# Side-chain swaps in a minibinder against an MCM winged domain

The target is the winged domain of the DNA replication initiator (Cdc21/Cdc54) maintenance protein, MCM.

Target sequence: MTEAQKVRQLILELLNINGLLSMSTEKLVTEVRLAGFDHRQVEAELETLAALGYVCRLAPSPFGVRWKILDAGKEALLS

Starting binder sequence: NNASDKKKIWKRVKRMLRLFVPKGEEKIAKKLKKIVKKHKGSEEELIEAVAEEVKKAASDNLPDAYLKVIAAIAIQALKELLQ

The predicted pose of the binder on its target:
Amino acid sequence: MTEAQKVRQLILELLNINGLLSMSTEKLVTEVRLAGFDHRQVEAELETLAALGYVCRLAPSPFGVRWKILDAGKEALLS
Amino acid sequence: NNASDKKKIWKRVKRMLRLFVPKGEEKIAKKLKKIVKKHKGSEEELIEAVAEEVKKAASDNLPDAYLKVIAAIAIQALKELLQ
Repeated sequence: MTEAQKVRQLILELLNINGLLSMSTEKLVTEVRLAGFDHRQVEAELETLAALGYVCRLAPSPFGVRWKILDAGKEALLS
Repeated sequence: NNASDKKKIWKRVKRMLRLFVPKGEEKIAKKLKKIVKKHKGSEEELIEAVAEEVKKAASDNLPDAYLKVIAAIAIQALKELLQ
């Protein structure tokens, strides 16, 4: 797997663990970094996942843009 | 969930574990499945047991708190597989 593929898969796994809950971009960056992957790719891979219909961007909070996994993203984890 | 869904869940568990255990993801996945299936104690005890197995298989580079995140992800998927 490429680094981008690993980052995308980890993002989907993190967003899926709580179901309907969301995570901020900054929290996702932190979790990817702690996992030892290239956290600088998180924003680009979030946009890629959004373009694929796997995640959606939610209204901003005081801590920035938040994301949640969509049904197509959950299906991608199963494939 | 039908048998096809369970095969997909199993593949997902192995693919997720491969992020942290680049070789031996099948072996660790089977071990974790047994731990989850046989577990009788608290959820905290299960998380600690799974996190310890991931730590042994991966490396000592991961923080303990992150090992518990990996464990929670694996446990959720394995429970879904086993139901």

Every structure and every effect on binding described here is a computed prediction, not a measurement.

## Trial 1: M16R

Q: Is M16R predicted to bind more strongly or more weakly than the starting design?

A: More weakly. This swap puts a charge in place of a nonpolar side chain on binder helix 1. Neither version docks reliably, so contacts cannot explain the difference. The start remains the template, meaning the best design so far.

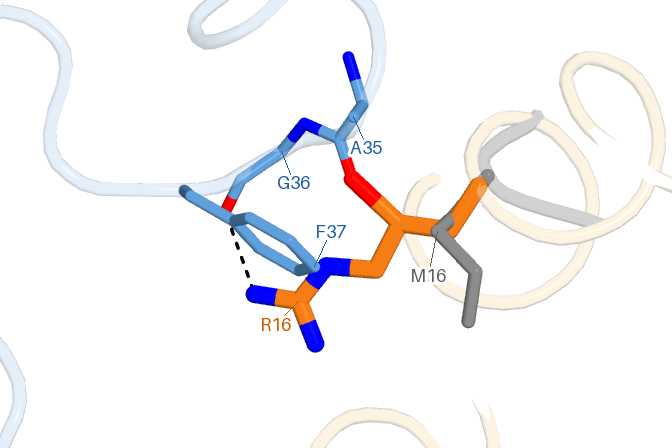
M16R near target A35, G36 and F37, with the old binder laid onto the new pose, the old side chain gray, the new one orange and target residues blue. These views use one predicted model apiece and draw its polar contacts as dashes; the text follows the consensus of the predictions, so the two can differ.

## Trial 2: Y66F

Q: Does Y66F improve predicted binding?

A: Yes, greatly. The binder now takes a well-defined position, with F66 on helix 4 resting against target L10, E31, L34 and A35. Phenylalanine is tyrosine without the hydroxyl, which suggests that this largely nonpolar patch accommodates a polar group poorly. This variant becomes the template.

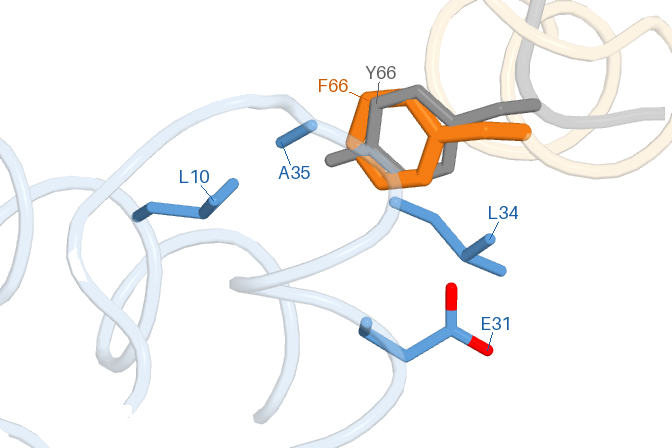
Y66F with target L10, E31, L34 and A35.

## Trial 3: R12L

Q: Before R12L goes on an order sheet, is it expected to hurt binding?

A: Yes, severely. Binder R12, on helix 1, forms a salt bridge with target E13 and lies against target L77. Leucine cannot pair with a charge, which may be why the variant has no dependable placement. The template keeps R12.

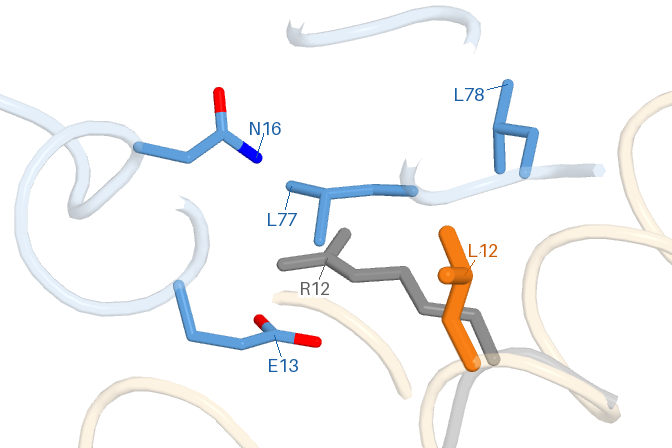
R12L laid onto the earlier design's pose, near target E13, N16, L77 and L78.

## Trial 4: Q76A

Q: In which direction, if any, does Q76A move predicted binding?

A: Sharply downward. Binder Q76, on helix 4, hydrogen-bonds to the target backbone at N16 and N18, bonds to the N18 side chain, and touches I17 and N18. Alanine's methyl group can make none of those bonds, a likely reason that docking becomes uncertain. Q76 stays.

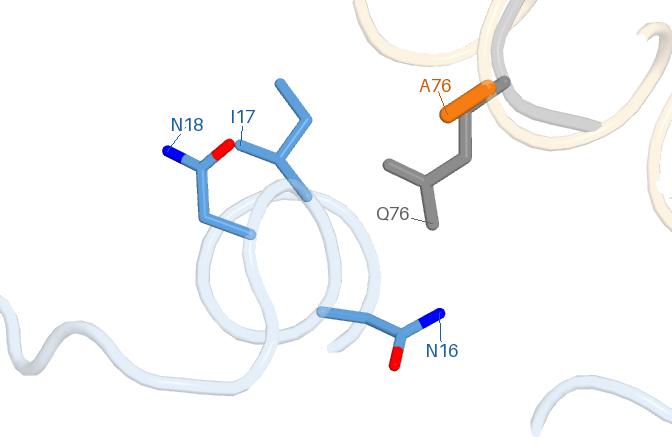
Q76A with target N16, I17 and N18.

## Trial 5: D5R

Q: How does D5R rate as a change to modelled binding?

A: Beneficial, most likely. Binder D5, on helix 1, has no consistent partner on the target, whereas R5 forms a salt bridge with target E75. The longer reach and reversed charge plausibly account for the gain. D5R joins Y66F in the template.

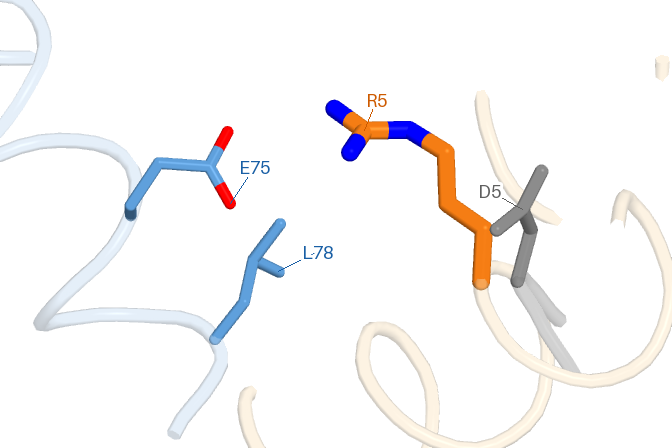
D5R with target E75 and L78.

## Trial 6: M16F

Q: Is M16F a stronger or weaker predicted binder than the template?

A: Stronger. Both side chains sit against target E13, so no new partner explains the result. Perhaps the rigid ring fills the space better than flexible methionine does. M16F is carried forward.

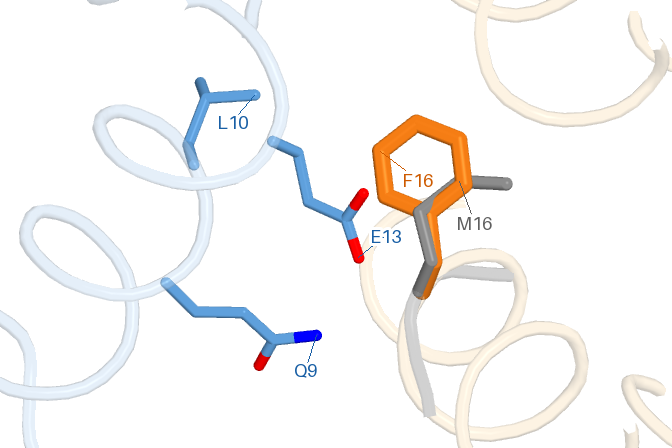
M16F with target Q9, L10 and E13.

## Trial 7: I73T

Q: Does I73T improve computed binding?

A: No, it makes it far worse. Binder I73, on helix 4, touches target E13 and I17, while T73 reaches only E13. Binder R12 also loses target L78, and binder L19 loses target Q9. Threonine is probably too small and polar to cover target I17. The template retains I73.

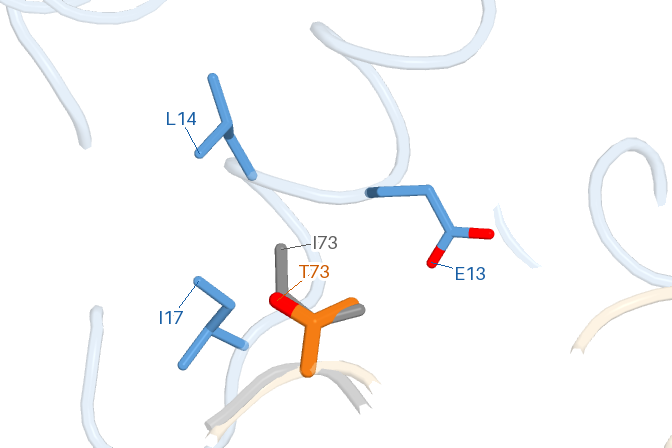
I73T with target E13, L14 and I17.

## Trial 8: L19M

Q: Would L19M be expected to hurt binding?

A: No, it is essentially neutral. Binder L19, on helix 1, nestles against target K6, Q9 and F37. Methionine keeps these and adds target M1, while binder R12 loses target L78 and binder R15 loses its packing against target Q9. A similar nonpolar side chain seems acceptable, but with no clear gain L19 stays.

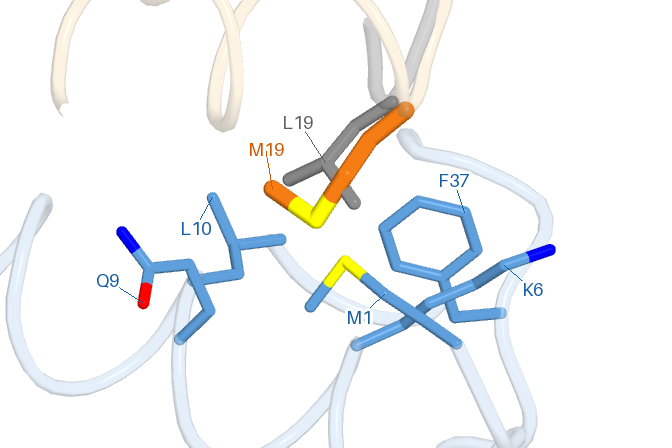
L19M with target M1, K6, Q9, L10 and F37.

## Trial 9: L19H

Q: Which way, if at all, does predicted binding shift with L19H?

A: Steeply downward. Histidine still touches target K6 and F37, and trades packing against target Q9 for a hydrogen bond. Target L78 gains binder R5 but loses binder R12, and binder F20 picks up target A35. The new contacts apparently do not repay the cost of a polar ring in leucine's place. The template is unchanged.

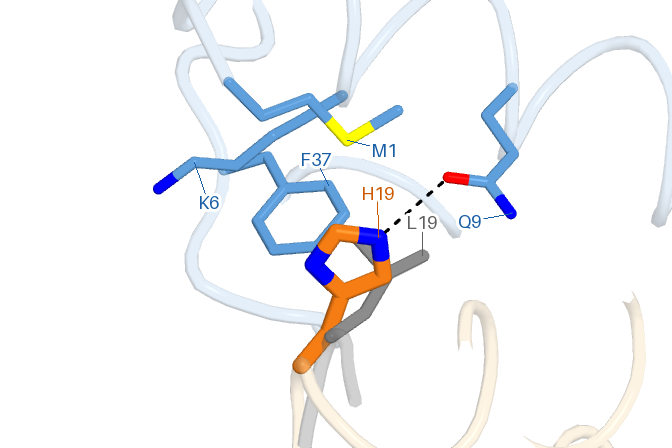
L19H with target M1, K6, Q9 and F37.

## Trial 10: F66H

Q: How should we rate F66H for predicted binding?

A: Very harmful, most likely. Binder H66 keeps target E31, L34 and A35 and adds a hydrogen bond to E31, but no longer reaches L10. Binder R12 and L19 also part from target L78 and Q9, respectively. As with tyrosine, a more polar ring seems a poor match for this patch. F66 stays.

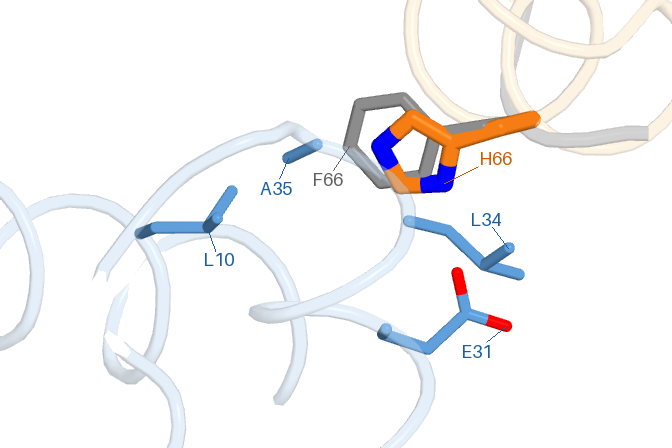
F66H with target L10, E31, L34 and A35.

## Trial 11: V69R

Q: Is V69R modelled as a stronger or weaker binder than the template?

A: Far weaker. Binder V69, on helix 4, only grazes target L14 and E31. With arginine the binder shifts, R69 brushes target S79, and binder R12 and F66 lose target L78 and E31, respectively. Despite valine's light contact, there may be no room here for a long, charged side chain. V69 is kept.

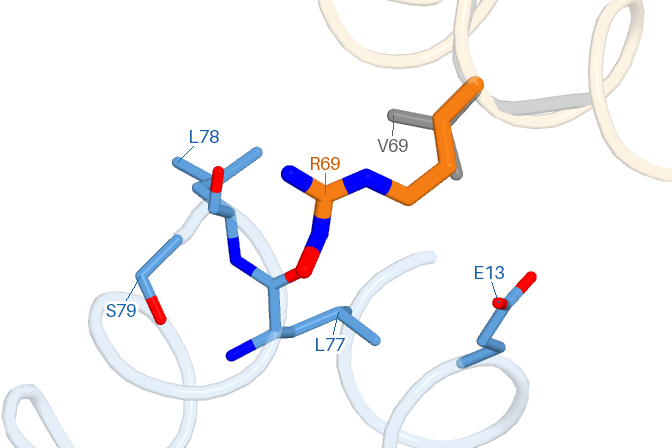
V69R near target E13, L77, L78 and S79, with the old binder laid onto the new pose.

## Trial 12: Q76K

Q: Is Q76K predicted to improve binding?

A: No, it makes it much worse. Lysine keeps the hydrogen bond to the backbone of target N16 and the contact with I17, but loses all contact with N18. Glutamine's amide can both donate and accept hydrogen bonds, whereas lysine only donates, which may explain the gap. The template keeps Q76.

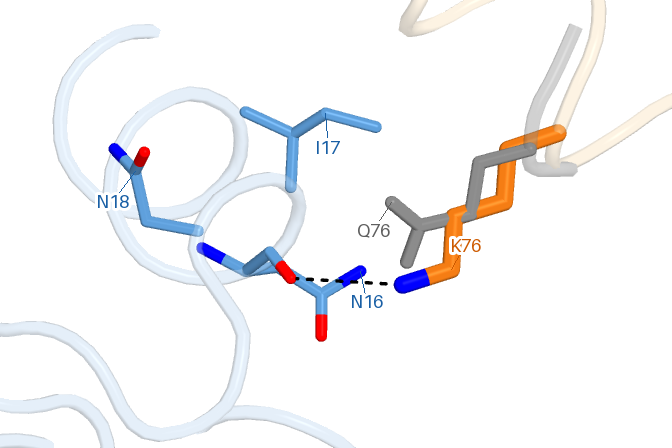
Q76K with target N16, I17 and N18.

## Trial 13: R12S

Q: If we order R12S, should we expect binding to suffer?

A: Yes, badly. In this template, binder R12 pairs with target E13 and leans on target L77 and L78. With serine, no reliable docking emerges. Polarity alone seems insufficient without arginine's length and charge, and R12 remains.

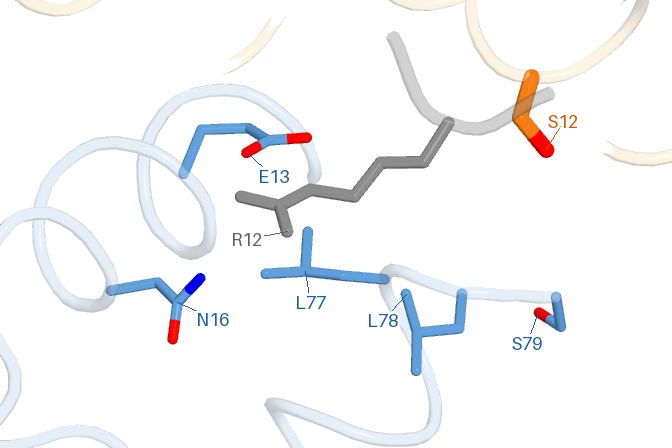
R12S with target E13, N16, L77, L78 and S79.

## Trial 14: L19S

Q: What is the direction of any computed change in binding for L19S?

A: Far downward. The binder no longer settles convincingly on the target. Small, polar serine presumably cannot replace leucine against target K6, Q9 and F37. Together with methionine and histidine, it points to a need for nonpolar bulk here. L19 stays.

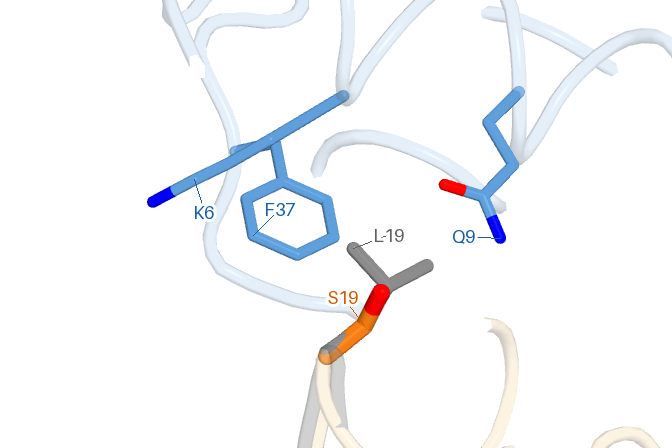
L19S laid onto the earlier design's pose, near target K6, Q9 and F37.

## Trial 15: F16R

Q: What rating does F16R earn for predicted binding?

A: Strongly harmful, most likely. Binder F16 rests against target E13, while the arginine variant cannot be placed with confidence. A nearby glutamate might seem to invite a positive charge, yet arginine has now lost to both methionine and phenylalanine. The position probably needs nonpolar packing, and F16 is retained.

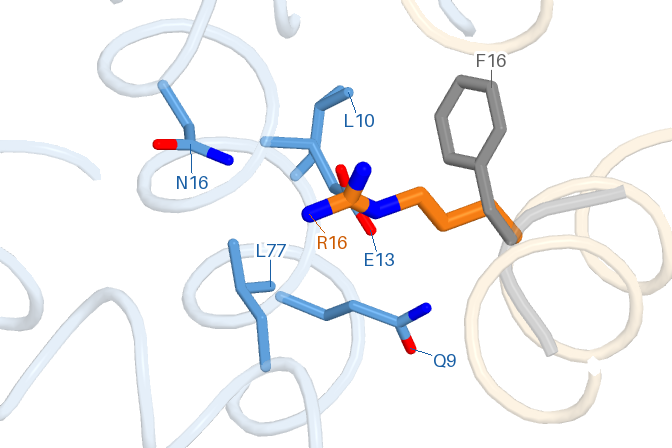
F16R laid onto the earlier design's pose, near target Q9, L10, E13, N16 and L77.

## Trial 16: R12I

Q: Should R12I give stronger or weaker predicted binding than the template?

A: Much weaker. The binder's placement again becomes uncertain. Isoleucine might suit target L77 and L78, but like leucine and serine it lacks arginine's reach and cannot form the salt bridge to target E13. That shared shortfall is the likeliest cause. R12 stays.

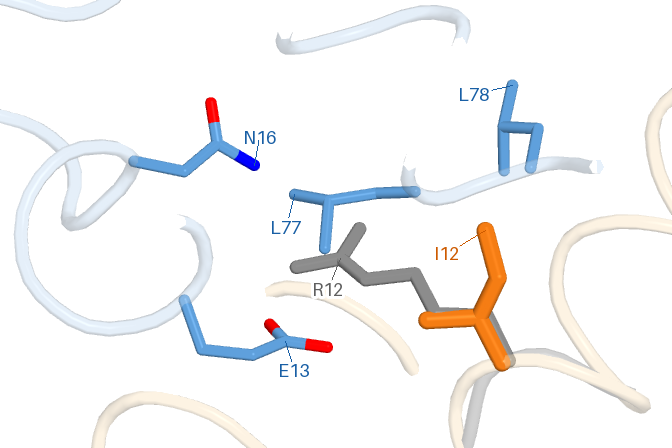
R12I laid onto the earlier design's pose, near target E13, N16, L77 and L78.

## Trial 17: F20A

Q: Does F20A improve modelled binding?

A: No, it weakens it greatly. Binder F20, on helix 1, meets target F37, while alanine makes no lasting target contact. Binder R15 gains a hydrogen bond to target Q9, but binder R12 and F66 lose target L78 and E31, respectively. The aromatic pairing may help steady the wider interface. The template keeps F20.

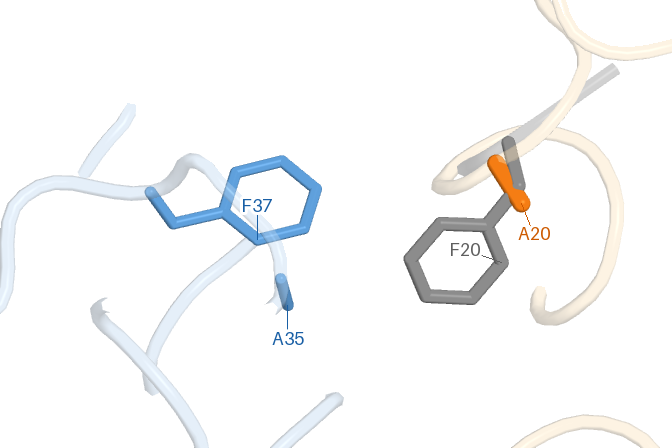
F20A with target A35 and F37.

## Trial 18: K8V

Q: Before we order K8V, is it predicted to hurt binding?

A: Yes, by a wide margin. Both lysine and valine touch target L78 from helix 1. Binder R12 loses L78, but that also happens with the neutral L19M, so contacts do not explain the drop. The lost charge or valine's low helix propensity might contribute. K8 stays.

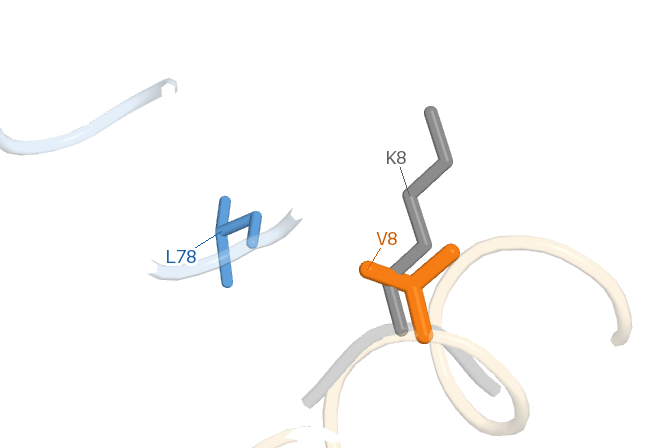
K8V with target L78.

## D5R+M16F+Y66F

The best design overall carries D5R+M16F+Y66F. It is predicted to bind far better than the start, with a confidently modelled interface.

Final sequence: NNASRKKKIWKRVKRFLRLFVPKGEEKIAKKLKKIVKKHKGSEEELIEAVAEEVKKAASDNLPDAFLKVIAAIAIQALKELLQ

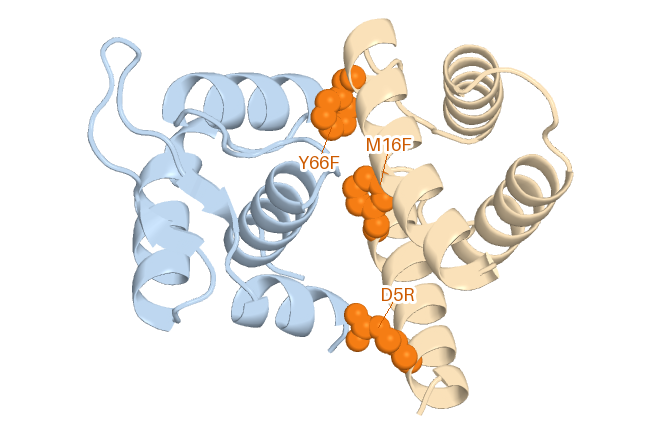
The whole final complex, with the target pale blue, the binder pale orange and the side chains of D5R+M16F+Y66F as orange spheres.

## What does this target want from a binder?

The predictions favor nonpolar packing from binder helices 1 and 4. On helix 4, that means phenylalanine at 66 against target L10, E31, L34 and A35, and isoleucine at 73 against target E13 and I17. On helix 1, it means phenylalanine at 16 against target E13, with leucine or methionine at 19 and phenylalanine at 20 around target F37.

They also favor particular polar side chains: arginine at binder position 12 to pair with target E13, and glutamine at 76 to hydrogen-bond with target N16 and N18. Lysine is preferred to valine at binder position 8. Arginine helps at 5, although its salt bridge to target E75 is not among the final design's contacts. Binder R15, L62 and P63 also touch the target, but their preferences are untested.

The predictions argue against more polar side chains at binder positions 19, 66 and 73, arginine at 16 or 69, lysine at 76, and shorter side chains at 12, 20 or 76. In particular, they discourage giving up a nonpolar side chain at 19 or 66 for histidine, even though it brings a new hydrogen bond.